Our target is a DUF302 domain-containing protein from Nitratidesulfovibrio, and the sequence we use may be just one domain of it.

Here is the target: MIEARSGGVVCVTCQGTVPEVWERLLRTLDDMSVPVFCTVDHAANAERAGLRMPATRVVTFGNPAVGTLLMLEAASIAMDLPLRMLVREAEGVTVLSYARPEALAARHGIDPSFPPVEKVSTFMAGLAESVRTGR

And here is the starting minibinder, 77 residues long: DDDDNEFVRLMDLMVDGITYELYRQGKTAYAYGADGKSYEFPFNPYLKPYLETPEDKELFKEVAQYYLKKAIDKARQ

Predicted starting complex, target first:
């Protein structure tokens, strides 16, 4: 099930546990030769602070050429790059989320028809669908 | 990629079925159409046509066409 919340975040329910979906996401990015810049395990960080939370992982990734074209169009979008995808547990299911690229671009004054925005939008939707289903 | 005063041919573009020769001098791009019309628009000096992959080169062309389309639409106002 795909549910876009108003204003900017796409959420999809995925088949599999958080570890299974997470591994699938990383493998898919690798198969596509998309550079991964970093990952964050928020639940592990919470444990280091003596707190608990559901499984929550973020990966940052992107094509530097696309990112550069976006930042040259509006320098402030650098705050929101590289692109990110969130995988988390919510009430027994795995949810994958990302910022809707048109909304992200609009926050920085970039027309959603600017070709790098359209390219990212198509890419993120395709990635999310591939990861959601496993195939 | 540092010769800002030179008038440099970048590439050919296609917008609304018309072919344009695209040039750059400094911070300005110039597009000369096969229909005899011409347009100019701001050109970010860091935009370079020399990208690594065919896909990235094509994206640069699409961006240049986007800017040209904007200039054409503005001239029709």
């Amino acid at each position: 099930m795909i549910e876009a919340r108003s204003g900017g975040v796409v959420c999809v329910t995925c088949q599999g546990t958080v570890p299974e979906v997470w591994e699938r996401l990383l493998r898919t990015l690798d198969d596509m030769s998309v550079p991964v810049f970093c990952t964050v395990d928020h639940a592990a960080n919470a444990e280091r602070a003596g707190l608990r939370m559901p499984a929550t992982r973020v990966v940052t990734f992107g094509n530097p050429a696309v990112g550069t074209l976006l930042m040259l169009e509006a320098a402030s979008i650098a705050m929101d790059l590289p692109l990110r995808m969130l995988v988390r547990e919510a009430e027994g299911v795995t949810v994958l989320s990302y910022a809707r690229p048109e909304a992200l671009a609009a926050r920085h004054g970039i027309d959603p028809s600017f070709p790098p925005v359209e390219k990212v939008s198509t890419f993120m939707a395709g990635l999310a669908e591939s990861v959601r289903t496993g195939r | 990629d540092d010769d800002d005063n030179e008038f440099v041919r970048l590439m050919d573009l296609m917008v609304d079925g018309i072919t344009y020769e695209l040039y750059r001098q400094g911070k300005t791009a110039y597009a000369y159409g096969a229909d005899g019309k011409s347009y100019e628009f701001p050109f970010n000096p860091y935009l370079k046509p020399y990208l690594e992959t065919p896909e990235d080169k094509e994206l640069f062309k699409e961006v240049a066409q986007y800017y040209l389309k904007k200039a054409i639409d503005k001239a029709r106002q």

The site combines a helical stretch of the target, from Ala65 to Glu73, with a second segment running from a loop at Asp111 into a helix at Pro115, Pro116 and Lys119. It offers hydrophobic side chains with charged ones among them. The binder meets it mainly with two helices, the first carrying Tyr46 and Leu47, the second running through Asp56 to Lys70.

All the structures and binding effects we discuss are model predictions, so please don't take them as experimental results. Each round modifies the best design so far, which we call the baseline.

Round one puts leucine in place of the binder's Tyr67 and histidine in place of Lys70, and the pair is predicted to be highly deleterious. In the second helix, Tyr67 hydrogen-bonds to target Glu73 and rests against Phe114, while Lys70 forms a salt bridge with target Asp111. Leucine cannot make that hydrogen bond, and histidine is short and mostly uncharged. The model finds no reliable placement for this variant, and we cannot divide the blame.

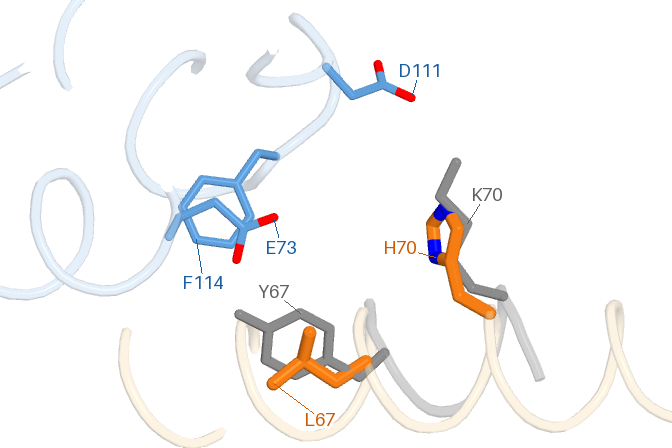
Leucine in place of Tyr67 and histidine in place of Lys70 near target Glu73, Asp111 and Phe114, with old side chains gray, new ones orange and target residues blue. The close-ups each come from a single predicted structure, whose polar contacts are dashed; the text counts only contacts that most of the models share.

In round two, glutamate in place of Leu59, together with lysine in place of Tyr67, is predicted to be neutral. Leu59, also in the second helix, lies against target Val66, Leu69, Pro115, Pro116 and Lys119. Glutamate keeps only Lys119, now through a salt bridge, and the binder's Lys67 pairs with target Glu73. The binder's Tyr50 also comes into contact. Perhaps these gains offset the lost packing, but the baseline stays.

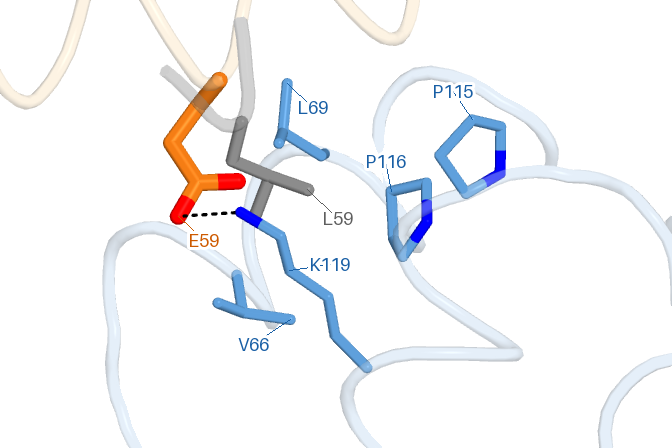
Glutamate in place of Leu59, with target Val66, Leu69, Pro115, Pro116 and Lys119.

Round three tries phenylalanine in place of the binder's Tyr66, which is predicted to be harmless but no better. Tyrosine covers target Ser113, Phe114 and Pro115, and phenylalanine covers these plus Asp111. The hydroxyl therefore looks dispensable.

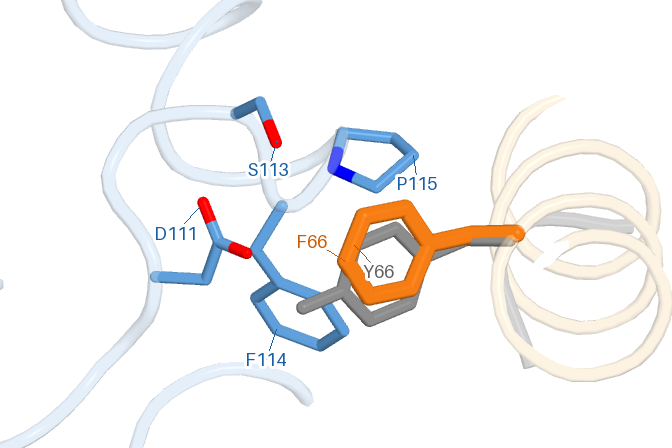
Phenylalanine in place of Tyr66, beside target Asp111, Ser113, Phe114 and Pro115.

With leucine in place of Val63, round four leaves predicted binding about where it was. Valine touches target Phe114 and Pro116, and the larger leucine keeps only Phe114. Elsewhere, the binder's Tyr50 engages target Ala65 and Leu69, while Asn44 and Leu47 leave target Leu72. It looks like an even trade, and we keep valine.

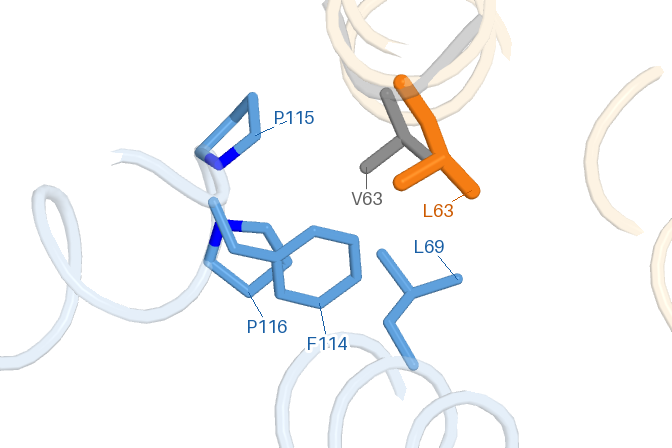
Leucine in place of Val63, among target Leu69, Phe114, Pro115 and Pro116.

For round five we have arginine in place of Lys70, predicted to be neutral. The salt bridge to target Asp111 disappears, and arginine only grazes Glu73. That suggests this particular bridge contributes little. Lysine stays.

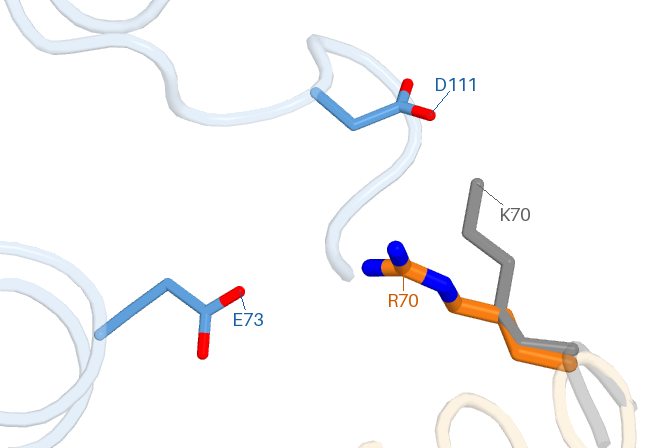
Arginine in place of Lys70, with target Glu73 and Asp111.

Lysine in place of Leu59, in round six, is predicted to impair binding severely. Leucine's largely hydrophobic surroundings include target Lys119, so a positive charge may be both awkward to bury and repelled by its neighbor. With no trustworthy complex to inspect, that remains an inference.

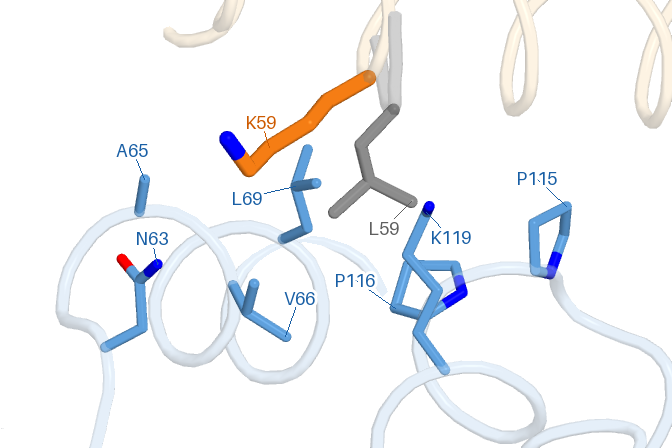
Lysine in place of Leu59, near target Val66, Leu69, Pro116 and Lys119.

Round seven combines isoleucine in place of Tyr46 with glutamate in place of Leu59, and the result is inferior by the score. Tyr46 leans on target Leu72 from the first helix, so both helices have a packing residue altered, and the docking becomes uncertain. We saw this glutamate tolerated earlier, but with a different partner, so we cannot single out isoleucine.

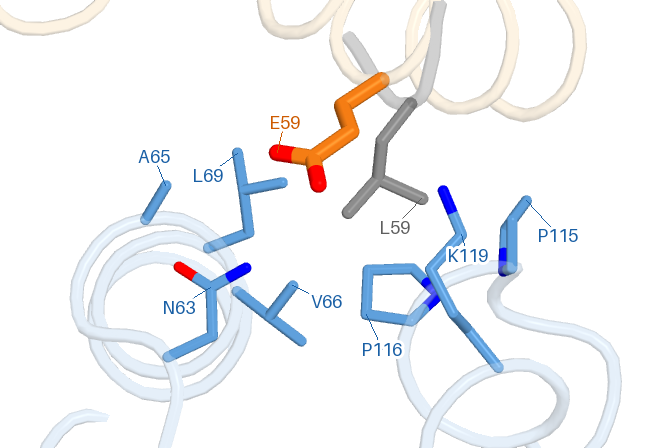
Glutamate in place of Leu59, shown with target Ala65, Val66, Leu69 and Lys119.

In round eight, alanine in place of the binder's Tyr66 is predicted to be very harmful. A methyl group cannot span target Ser113, Phe114 and Pro115, and the model no longer settles on a bound arrangement. Since phenylalanine was tolerated, the broad ring is probably what counts.

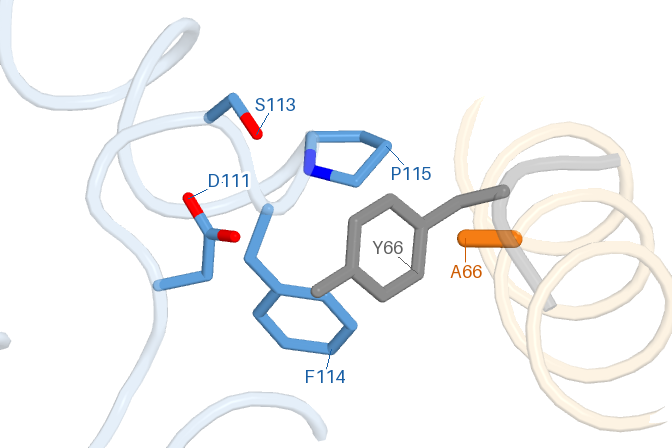
Alanine in place of Tyr66, facing target Asp111, Ser113, Phe114 and Pro115.

Round nine brings serine in place of Leu59, and it is predicted to impair binding. Serine only brushes target Val66, Leu69 and Lys119, and the binder's Tyr67 loses Phe114. New contacts, from binder Glu62 to target Lys119 and binder Val63 to target Leu69, apparently fail to compensate. Serine may simply be too small.

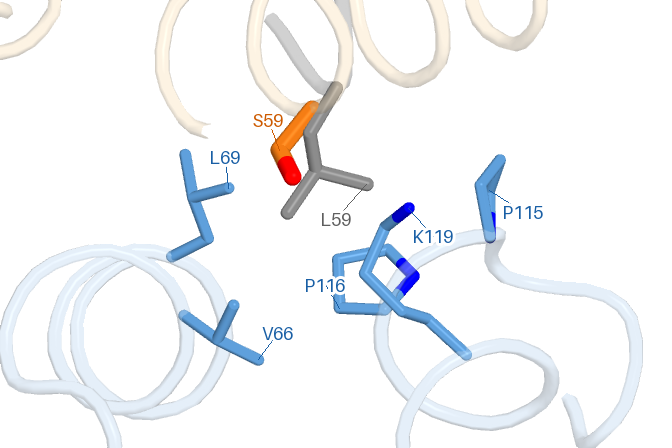
Serine in place of Leu59, with target Val66, Leu69, Pro115, Pro116 and Lys119.

Glutamine in place of Leu59, in round ten, is predicted to improve binding and becomes the baseline. Of leucine's partners, this long, uncharged side chain retains only target Leu69. Meanwhile the binder's Tyr50 hydrogen-bonds to the backbone of target Ala65 and settles against Ala65 and Leu69, as Asn44 and Asp56 loosen their hold. That shift may help, but Tyr50 also engaged in neutral rounds, so the contacts don't fully explain the gain.

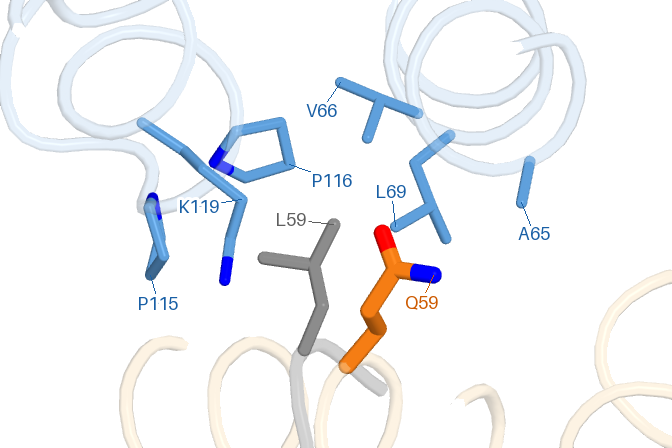
Glutamine in place of Leu59, near target Ala65, Val66, Leu69 and Lys119.

Round eleven pairs glutamate in place of Asp56 with phenylalanine in place of Tyr67, and the variant is far inferior by the score. Asp56 by now has only a faint contact with target Ala65, whereas Tyr67 still bonds to Glu73 through a hydroxyl that phenylalanine lacks. That loss is a plausible cause, though neither substitution is tested alone and the predicted placement is unreliable.

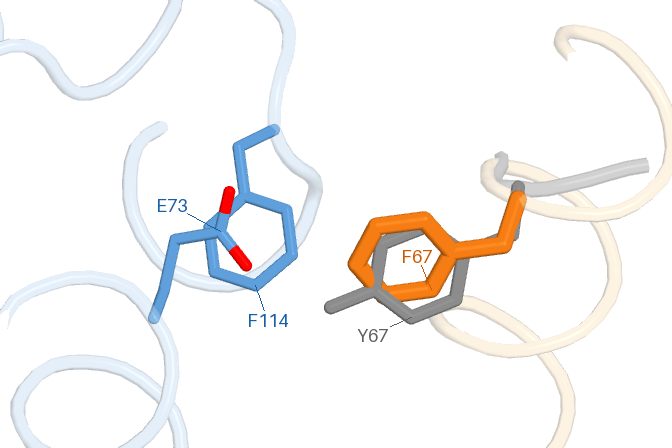
Phenylalanine in place of Tyr67, next to target Glu73 and Phe114.

In round twelve, proline in place of Glu62 is predicted to be strongly deleterious. In this baseline, Glu62 contacts target Pro115 and forms a salt bridge with Lys119. Proline keeps the first and loses the second, and the binder's Gln59 slips off target Leu69. Proline also lacks the backbone hydrogen a helix needs, so it may distort the second helix.

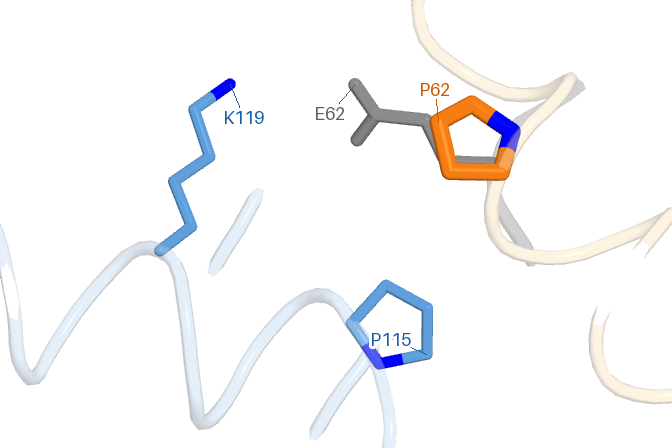
Proline in place of Glu62, with target Pro115 and Lys119.

Round thirteen, leucine in place of Asp56, is predicted to be beneficial, and we carry it forward. Both side chains make only glancing contact with target Ala65, so the contacts offer no explanation. Leucine favors helices more than aspartate does and removes a charge from the interface's edge, either of which might help.

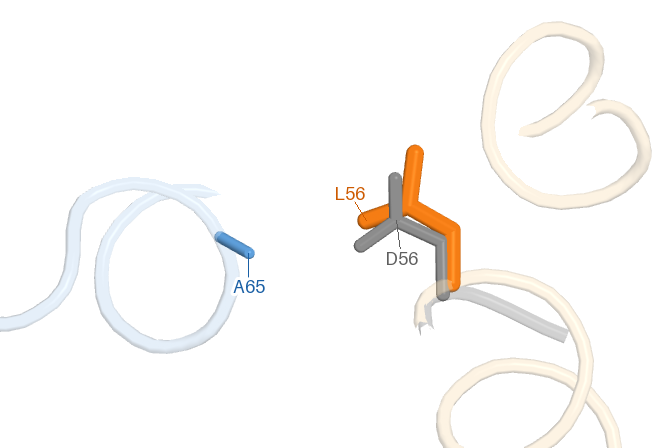
Leucine in place of Asp56, beside target Ala65.

Valine in place of Leu56 comes with leucine in place of Tyr67 in round fourteen, and together they are predicted to impair binding sharply. Valine skims target Ala65 just as leucine did. At binder position 67, however, the hydrogen bond to Glu73 and the packing with Phe114 vanish, and Tyr50 loses target Thr68. Suspicion falls on the missing tyrosine, although valine's weaker helix preference could contribute.

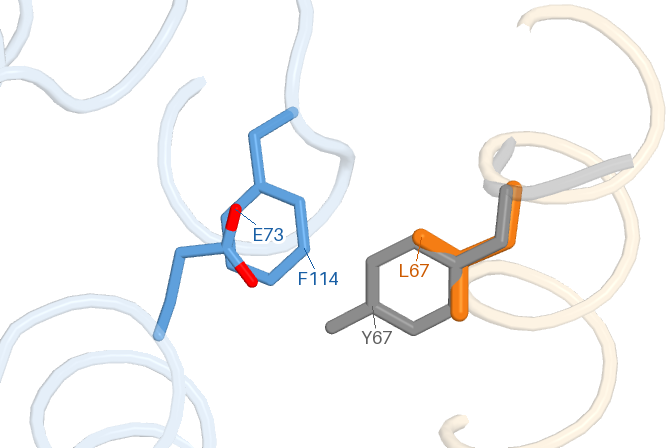
Leucine in place of Tyr67, with target Glu73 and Phe114.

In round fifteen, glutamine in place of Glu62 and arginine in place of Tyr66 are predicted to be very harmful. Glutamine gives up the charge that pairs with target Lys119, and arginine puts a flexible, charged chain where a ring covered Ser113, Phe114 and Pro115. The model cannot place this binder with any certainty, and this round alone cannot separate the two effects.

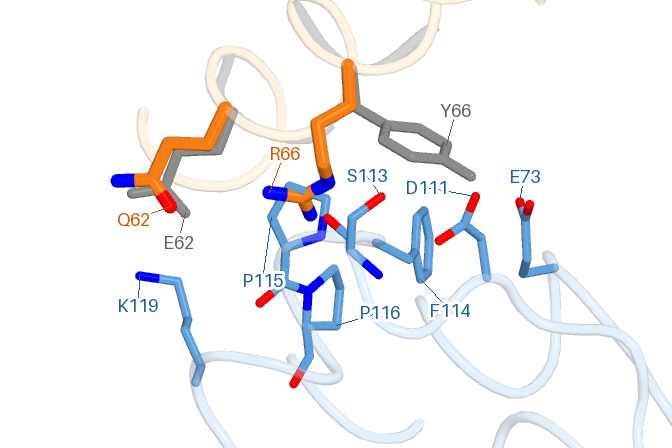
Arginine in place of Tyr66 and glutamine in place of Glu62, laid onto the earlier design's pose near target Ser113, Phe114, Pro115 and Lys119.

Round sixteen returns to arginine in place of Lys70, and predicted binding is essentially unchanged. This time arginine preserves the salt bridge with target Asp111. With or without that bridge, then, it performs like lysine, which we keep.

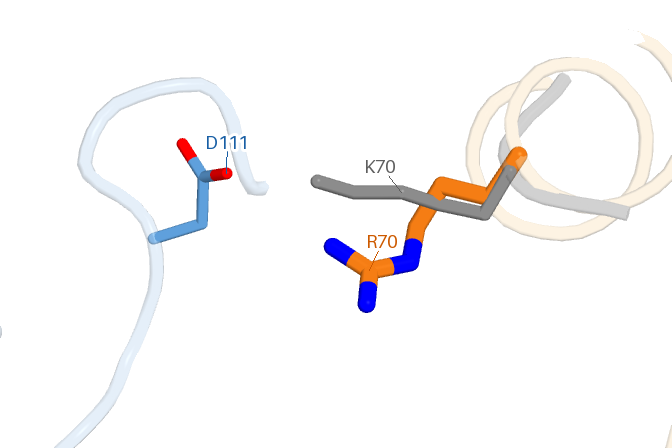
Arginine in place of Lys70, facing target Asp111.

Glutamine in place of Glu62, by itself in round seventeen, is predicted to be neutral, so the baseline stands. The contact with target Pro115 survives, and the bridge to Lys119 goes at no evident cost. This points to arginine at binder position 66 as the main trouble in round fifteen, and to backbone distortion as proline's likely problem.

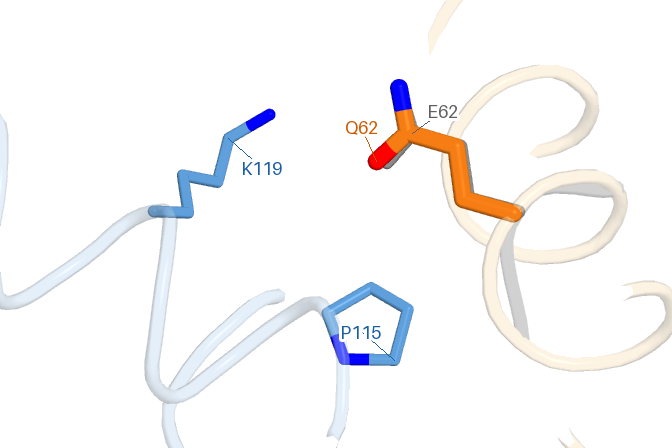
Glutamine in place of Glu62, with target Pro115 and Lys119.

Round eighteen puts tyrosine in place of Leu47 and leucine in place of Gln59, and this design is superior by the score, so we keep both. From the first helix, Leu47 touched only target Leu72, while the larger tyrosine reaches Leu69 as well. The restored Leu59 exchanges glutamine's Leu69 contact for target Ala65, Val66 and Lys119. The two may share out the hydrophobic surface more effectively, but neither can take the credit alone.

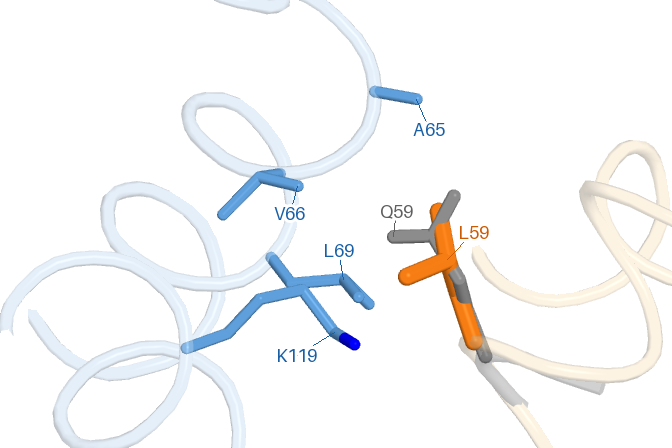
Leucine in place of Gln59, among target Ala65, Val66, Leu69 and Lys119.

That gives us the best design overall: DDDDNEFVRLMDLMVDGITYELYRQGKTAYAYGADGKSYEFPFNPYYKPYLETPELKELFKEVAQYYLKKAIDKARQ

It differs from the start only by tyrosine in place of Leu47 and leucine in place of Asp56. Yet it is predicted to bind far better, with a confidently modelled interface.

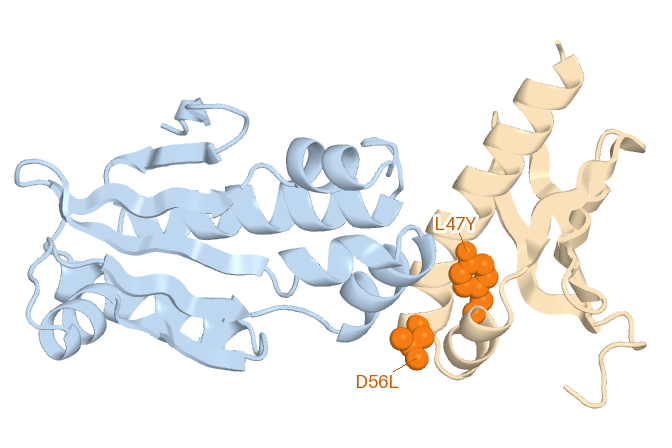
The whole final complex, with the target pale blue, the binder pale orange and side chains that differ from the start as orange spheres.

So what does this target want? The predictions favor an aromatic ring at binder position 66, over target Ser113, Phe114 and Pro115. At binder position 67 they favor a side chain that can bond to Glu73, as tyrosine does, although the evidence comes from paired substitutions. In the best model, binder tyrosines 46, 47 and 50 cover the target's helix from Ala65 to Leu72, and Val63 sits between Leu69, Phe114 and Pro116.

Binder position 59 suits leucine or glutamine, depending on its neighbors, and position 56 fares better with leucine than aspartate. The salt bridges from positions 62 and 70 appear optional. The predictions argue against lysine or serine at 59, proline at 62, alanine and probably arginine at 66, and a purely hydrophobic side chain at 67.